# Side-chain choices in a nanobody against Sentrin-specific protease 8

The target was Sentrin-specific protease 8 from Cyclorrhapha: MSSYTHADPIALSFNDTCLRMSDVQLLQGPHWLNDQILSFYYEYLEKVKYKNNPDLLFVAPEVTQCMKLTDDDELETVFNQLEAPRKQFIFFALNDNESTQAGGTHWSLLVFSRPEKTFFHFDSWGNNNSLASQQFVHQIKVALNCRQCHIKPIRCLQQANGYDCGIHVICMTDNIADYVNRYECVEGVGPLHQDIISAKRSELLKLIQSLGGKV

The starting nanobody, numbered sequentially rather than by an antibody scheme, was: QVQLQESGGGLVQAGGSLRLSCAASGNTFNIDLMGWYRQAPGKEREFVAGIVRDGDAAYADSVKGRFTISRDNAKNTVYLQMNSLKPEDTAVYYCAVRQVGGDPSGVYYRYWGQGTQVTVSS

The two are predicted to dock like this:
């Protein structure tokens, strides 16, 4: 009889995302972020922070994971449902997991720039996701009408511990989104500093609270 | 509506220079970004350079160090100085501007010029 154990209550219901207290707890300590945290943040960027820029698309991590397993014919339909042909900059959070099930050990960021004909890959752990990013780009570039596009790995701030890759993805997404919102290109984006990484968990908790969530 | 008029294209030998200009006219309220794009035959249009109102600029990697973008806010005119030209720079060059609306939605609009041909011979 365990009828007195706490359920995992909803911490925040925000548009199409739902964070439970167990999700929010990952922000409180030295824990890996899951796809729910990243999905929430990407929806916040799209629906709130960058609602006025129709050129930006932030793909939910679970949608990105499903794309890896989607046939070429169906990929075009998925991208059309996201309105991707109208988007100039598309952000993907890439996991090293090759299935739709939970798993994987590392998050990295892939940013498609249509004006630059380039997929920019940012990996806070060396080249851990280099192969995964090359395979994903090869798979999707045709559906994005960019057969001539290539992938470019970008030197970026390396993580100082084993659990902050998701925080690095979020902070790199912020940095690049602000830059593309200003200049309409990715090339030339400045580096992150460790101070930004160190502060981000606290900032995300405050954001959740400001949206009416429980922390 | 914003109208854009480009000038300065032409034929030049490799290693040479050209200067493009583009004047915006009509309703020029709140043009926050001006830029240059190019389209080579059989290819999609690509970003070359952009410049914001305060003069900060960004460049495609392929032109960095060779091209310089500038703008005159009083004339609503953007310039592209192209040095050390290569045959790969041959394209139609398009001026583009971004105008931010003043309503609460903040939706912005983009306008394109007609294009000017740049041909770099070897």
């Amino acid at each position: 009889m365990s009828s007195y154990t706490h359920a995992d209550p909803i911490a925040l219901s925000f548009n199409d995302t739902c964070l439970r207290m167990s999700d929010v707890q990952l922000l409180q300590g030295p824990h890996w972020l899951n796809d729910q945290i990243l999905s929430f943040y990407y929806e916040y960027l799209e629906k709130v922070k960058y609602k006025n820029n129709p050129d930006l698309l932030f793909v939910a991590p679970e949608v990105t994971q499903c794309m890896k397993l989607t046939d070429d014919d169906e990929l075009e339909t998925v991208f059309n449902q996201l309105e991707a042909p109208r988007k100039q900059f598309i952000f993907f959070a890439l996991n090293d997991n090759e299935s739709t099930q939970a798993g994987g050990t590392h998050w990295s960021l892939l940013v498609f720039s249509r004006p630059e004909k380039t997929f920019f890959h940012f990996d806070s752990w060396g080249n851990n996701n280099s192969l995964a990013s090359q395979q994903f780009v090869h798979q999707i570039k045709v559906a994005l009408n960019c057969r001539q596009c290539h992938i470019k790995p970008i030197r970026c701030l390396q993580q100082a511990n084993g659990y902050d890759c998701g925080i690095h993805v979020i902070c790199m997404t912020d940095n690049i989104a602000d830059y593309v919102n200003r200049y309409e290109c990715v090339e030339g984006v400045g580096p992150l500093h460790q101070d930004i990484i160190s502060a981000k968990r606290s900032e995300l908790l405050k954001l959740i609270q400001s949206l009416g969530g429980k922390v | 509506q914003v109208q854009l008029q480009e000038s300065g294209g032409g034929l030049v030998q490799a290693g040479g220079s050209l200067r493009l200009s583009c004047a915006a006219s009509g309703n020029t309220f709140n043009i926050d970004l001006m830029g240059w794009y190019r389209q080579a035959p059989g290819k999609e249009r690509e970003f070359v350079a952009g410049i914001v109102r305060d003069g900060d600029a960004a460049y495609a990697d392929s032109v960095k160090g060779r091209f310089t973008i500038s703008r005159d806010n009083a004339k609503n005119t953007v310039y592209l100085q192209m040095n050390s030209l290569k045959p790969e720079d041959t394209a139609v060059y398009y001026c583009a501007v971004r105008q931010v609306g003043g309503d609460p939605s903040g939706v912005y609009y983009r306008y394109w010029g007609q294009g000017t041909q740049v041909t770099v011979s070897s």

All structures and substitution effects below were computed predictions, not measurements.

## 1. L33M/S105R/G106D

Leu33 in CDR1 rested against target Tyr183 and Glu184. In CDR3, Ser105 had a backbone hydrogen bond to target Asn52, which Gly106 grazed. The variant was predicted to be strongly deleterious, and the starting design remained the parent sequence. No reliable complex emerged, so the damage could not be traced to a particular contact.

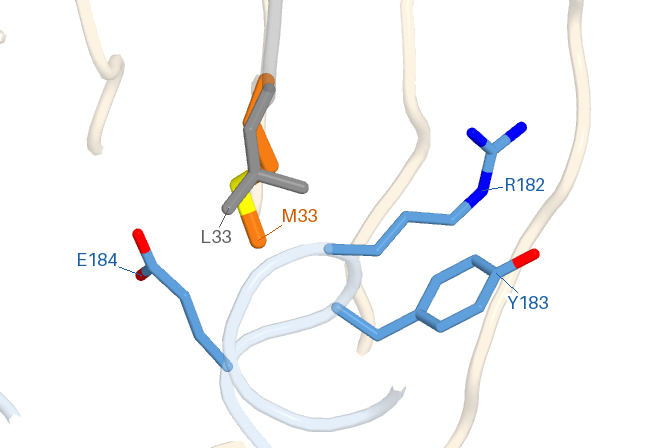
L33M beside target Arg182, Tyr183 and Glu184, with the old side chain gray, the new one orange and target residues blue. The close-ups each come from a single predicted structure, whose polar contacts are dashed; the description keeps to bonds found in a majority of the models.

## 2. V52D/Y108Q/R110Y

Val52 in CDR2 lay against target Arg182 and Tyr183. In CDR3, Tyr108 hydrogen-bonded to target Asn53 and Asp55 and leaned on Pro54, while Arg110 formed salt bridges with target Asp55 and Glu184. The predicted effect was severely deleterious, leaving the nanobody's placement uncertain. Removing a cation from between two carboxylates was a plausible cause, as was putting a charge at a packing position.

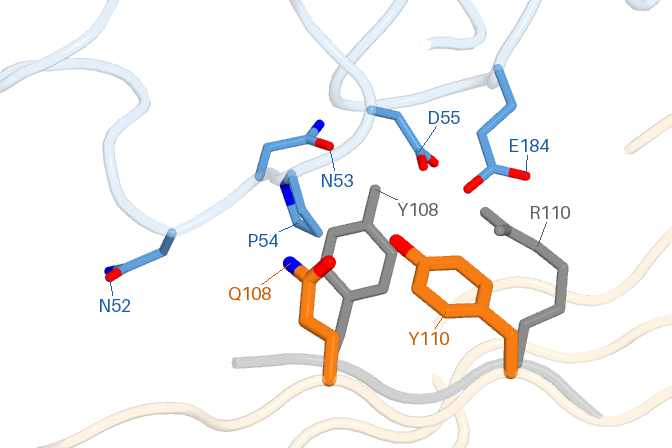
Y108Q/R110Y overlaid on the parent pose, with target Asn52 to Asp55 and Glu184.

## 3. D54K/R98Y/Y108R

Asp54 in CDR2 paired with target Arg182. Arg98 in CDR3 engaged target Glu184 and the Asn181 backbone, and Tyr108 lay on the target's Asn53 loop. Replacing all three was predicted to be highly deleterious. No convincing binding mode remained, perhaps because one salt bridge had been removed and another turned into a repulsion.

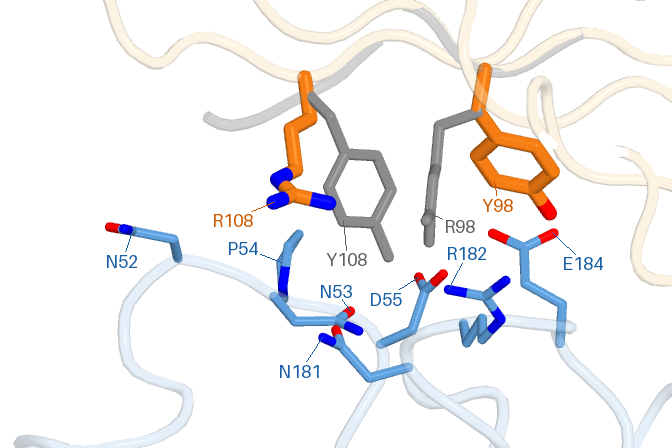
R98Y/Y108R overlaid on the parent pose, near target Asn53, Asp55, Asn181 and Glu184.

## 4. G106Y/Y108D

Binder Gly106 only brushed target Asn52, whereas Tyr108 hydrogen-bonded to target Asn53 and Asp55. This pair came out as strongly deleterious in the prediction, with no dependable interface. An aspartate may have been repelled by target Asp55, or CDR3 may have needed the flexibility of glycine.

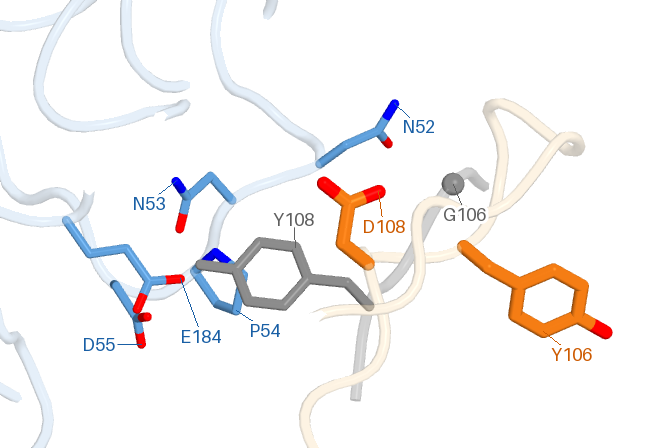
G106Y/Y108D with target Asn52 to Asp55 and Glu184.

## 5. L33F/D56S

Binder Leu33 contacted target Tyr183 and Glu184. Asp56 in CDR2 touched the same tyrosine and formed a salt bridge with target Arg182. The variant was predicted to be beneficial and became the parent sequence.

Phe33 and Ser56 kept the packing contacts, although the salt bridge was lost. Elsewhere, framework Lys64 paired with target Glu187, and binder Tyr108 gained a main-chain hydrogen bond with target Asn52. The broader phenylalanine ring may have covered Tyr183 better, but neither substitution was tested alone.

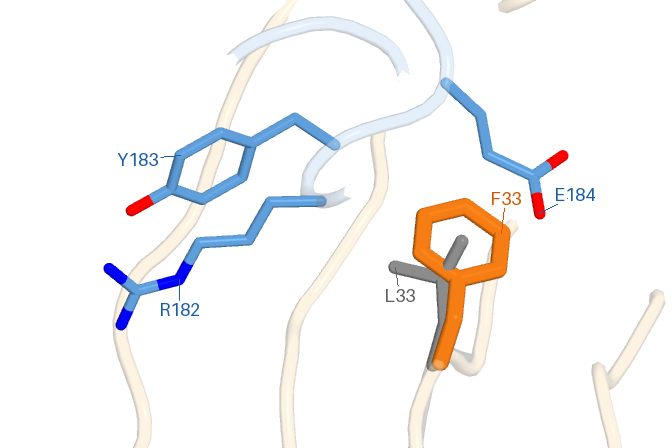
L33F beside target Arg182, Tyr183 and Glu184.

## 6. Y108F/R110Y

Binder Tyr108 now met the backbone of target Asn52 and rested on Asn53, while Arg110 still bridged target Asp55 and Glu184. A large deleterious effect was predicted, and the complex could not be modelled with confidence. Since phenylalanine removed only a hydroxyl, losing the arginine's charge seemed the likelier cause.

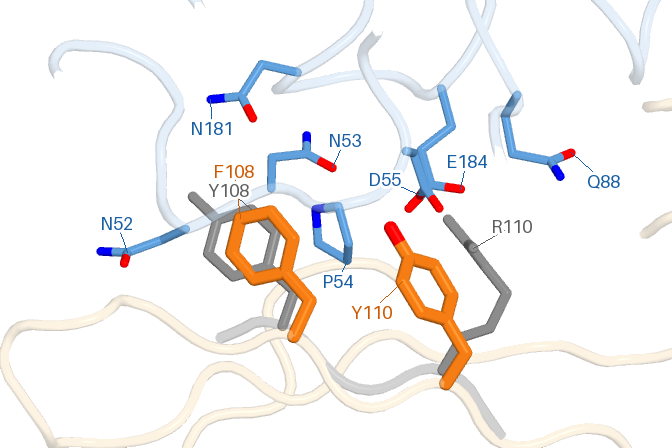
Y108F/R110Y overlaid on the parent pose, near target Asn52, Asn53, Asp55 and Glu184.

## 7. Y59L/S105R

Both binder residues made only glancing contact, Tyr59 in CDR2 with target Glu187 and Ser105 with target Asn52. Together, the substitutions were predicted to be strongly deleterious, giving no trustworthy pose. Such light contacts did not explain the result, although S105R had also been part of variant 1.

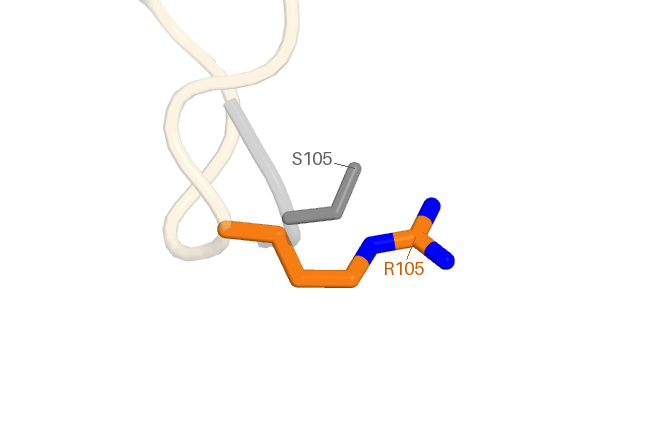
S105R, with no target residue close enough to be drawn.

## 8. Y108A/R110E

Binder Tyr108 sat against target Asn53, and Arg110 lay between target Asp55 and Glu184. The prediction was severely deleterious, with no settled docking arrangement. Glutamate would have placed a negative charge between two others, a likely source of repulsion, and alanine would have offered the loop little packing surface.

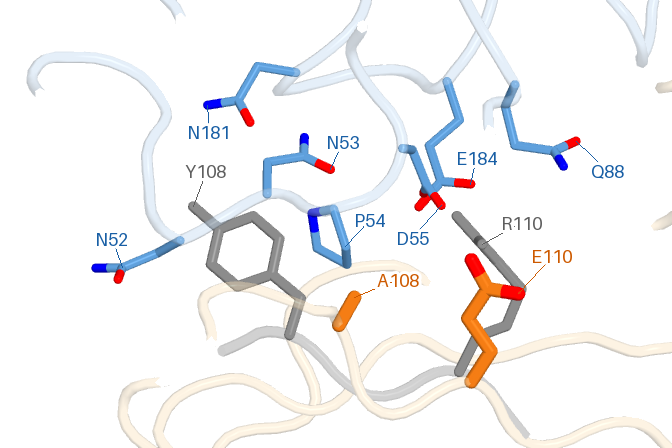
Y108A/R110E overlaid on the parent pose, near target Asn53, Asp55, Gln88 and Glu184.

## 9. R98N/S105Q

Binder Arg98 held target Glu184 by a salt bridge and the Asn181 backbone by a hydrogen bond, while Ser105 skimmed target Asn52. This variant was predicted to be highly deleterious, and its interface was unresolved. Short, neutral asparagine probably could not replace the arginine's reach and charge, though Gln105 may also have contributed.

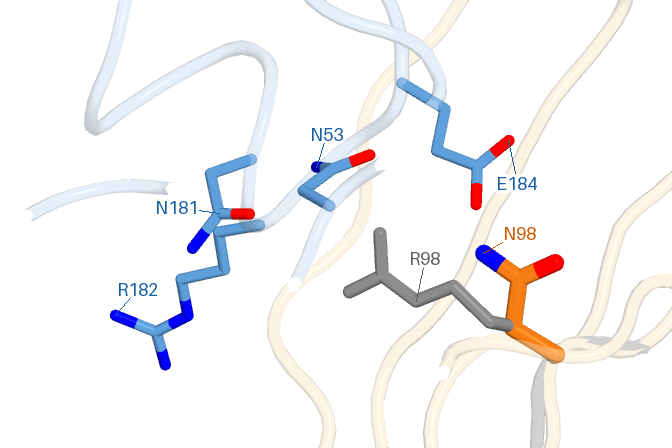
R98N overlaid on the parent pose, with target Asn53, Asn181, Arg182 and Glu184.

## 10. S56M/G106K

Binder Ser56 touched target Tyr183, and Gly106 sat at the edge of target Asn52. The pair was predicted to be deleterious, so the parent sequence stood. Met56 still reached Tyr183 and binder Asp32 gained a salt bridge with target Arg182, but Lys106 found no lasting partner. The loop may have given up a useful glycine for nothing in return.

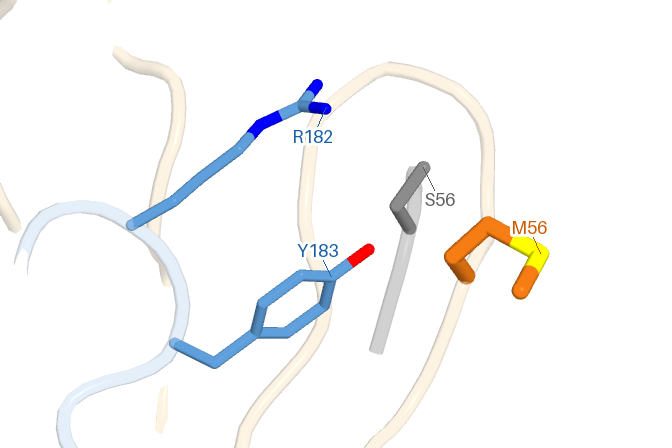
S56M beside target Arg182 and Tyr183.

## 11. N30G/Y108L

Asn30 in CDR1 had no persistent target contact, while binder Tyr108 bonded to the backbone of target Asn52 and leaned on Asn53. A beneficial effect was predicted, and both substitutions entered the parent sequence.

Leu108 preserved both contacts, so an aromatic ring appeared unnecessary there, and Gly30 stayed off the interface. Binder Asp32 paired with target Arg182, and binder Arg98 traded its bond to target Asn181 for a hydrogen bond to Asn53 and a salt bridge with Asp55. The smaller leucine may have made room for that shift, although Gly30 could also have helped by reshaping CDR1.

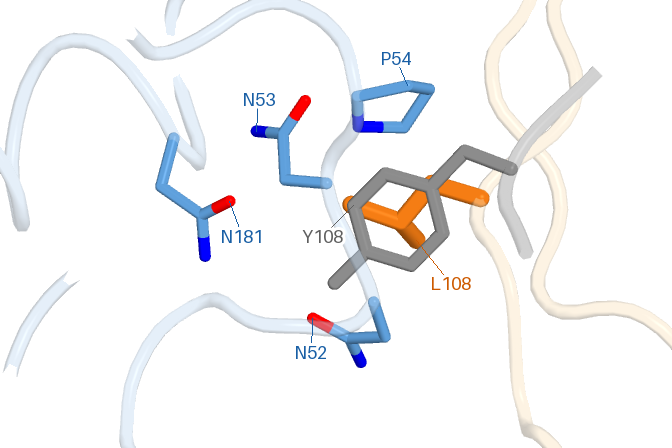
Y108L with target Asn52, Asn53, Pro54 and Asn181.

## 12. F33P/V100N

Binder Phe33 covered target Tyr183 and Glu184, whereas Val100 in CDR3 had no regular partner on the target. These changes were predicted to be strongly deleterious and yielded no credible complex. Proline removed both the aromatic ring and a backbone NH, which could have cost packing and distorted the end of CDR1.

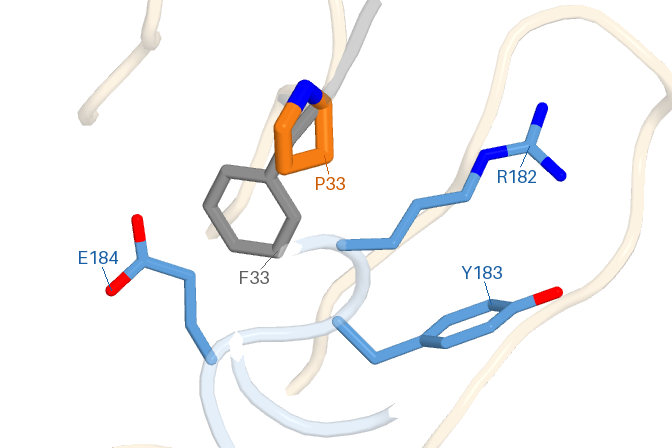
F33P overlaid on the parent pose, with target Arg182, Tyr183 and Glu184.

## 13. V100I/Y109R

Neither Val100 nor Tyr109 in CDR3 consistently touched the target. The computed effect was deleterious. The new side chains also made no stable contact, but binder Arg98 let go of target Asn53 and Asp55 and returned to the Asn181 backbone. That suggested an indirect effect through the shape of CDR3.

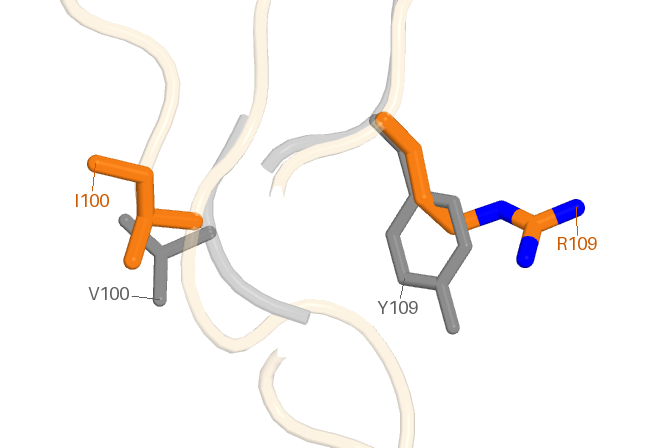
V100I/Y109R, with no target residue near enough to be drawn.

## 14. V52Y/L108G

Binder Val52 nestled against target Arg182 and Tyr183, and Leu108 against target Asn53. Substituting both was predicted to be severely deleterious, and the nanobody could not be placed reliably. Tyrosine may have been too bulky for the valine's site, while glycine may have loosened CDR3 as well as removing its packing on Asn53.

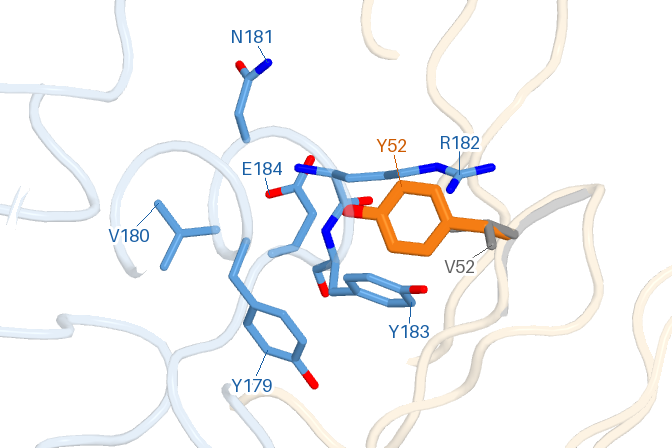
V52Y overlaid on the parent pose, with target Tyr179 to Glu184.

## 15. V100I/G102T/S105D

In CDR3, Val100 and Gly102 lacked steady contacts, and Ser105 just reached target Asn52. The variant was predicted to be beneficial and was carried forward.

Ile100 and Thr102 remained off the interface, while Asp105 lightly touched target Lys51 and Asn52. Attraction to the lysine or a stiffer loop may have helped, but the contacts gave no clear explanation. V100I had also appeared in deleterious variant 13, so its own effect remained unknown.

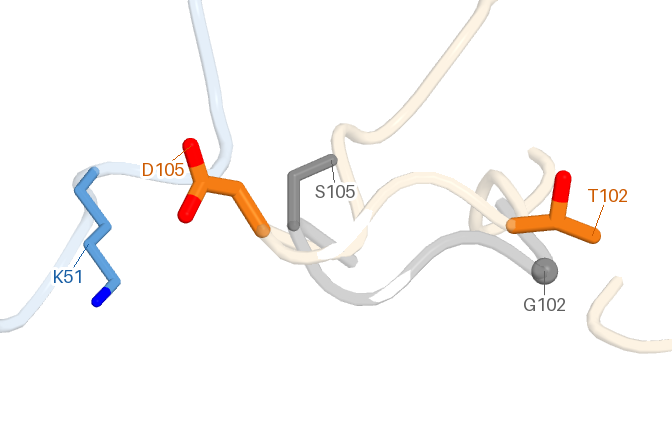
G102T/S105D with target Lys51.

## What the predictions favored

The best design carried N30G/L33F/D56S/V100I/G102T/S105D/Y108L. It had a confidently modelled interface and was predicted to be far better than the start.

Its sequence was: QVQLQESGGGLVQAGGSLRLSCAASGNTFGIDFMGWYRQAPGKEREFVAGIVRDGSAAYADSVKGRFTISRDNAKNTVYLQMNSLKPEDTAVYYCAVRQIGTDPDGVLYRYWGQGTQVTVSS

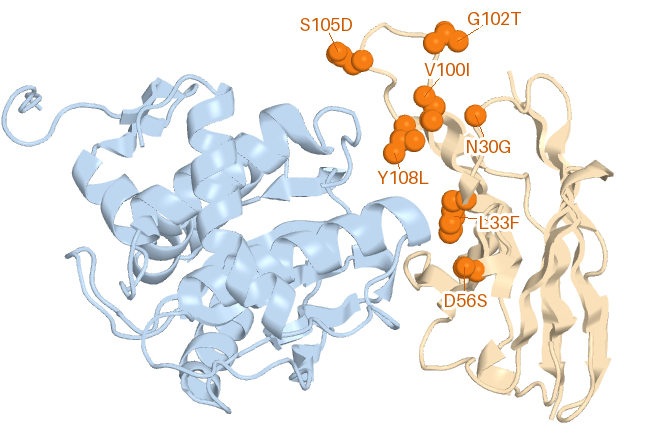
The final complex, with the target pale blue, the binder pale orange and side chains that differ from the start as orange spheres.

The predictions favored arginines at binder positions 98 and 110, facing target Asp55 and Glu184. Around target Tyr183, they favored an aromatic Phe33 beside compact Val52, Ser56 and Ala58. At binder position 108, leucine was enough to pack against target Asn53 while the backbone bonded to Asn52.

Complementary charges surrounded this core: binder Asp32 and Asp54 met target Arg182, and framework Glu46 and Lys64 met target Lys117 and Glu187, respectively. Framework Phe47 lay against target Pro115, Glu184 and Cys185, although these framework positions were never varied.

The predictions disfavored replacing either arginine or Gly106, putting proline at position 33, adding charge or bulk at 52, and making 108 tiny or charged. Every variant that introduced a lysine or arginine also fared worse, so positive charge appeared useful only where it met an acidic partner. Because all substitutions came in groups, these preferences remained inferences about the individual positions.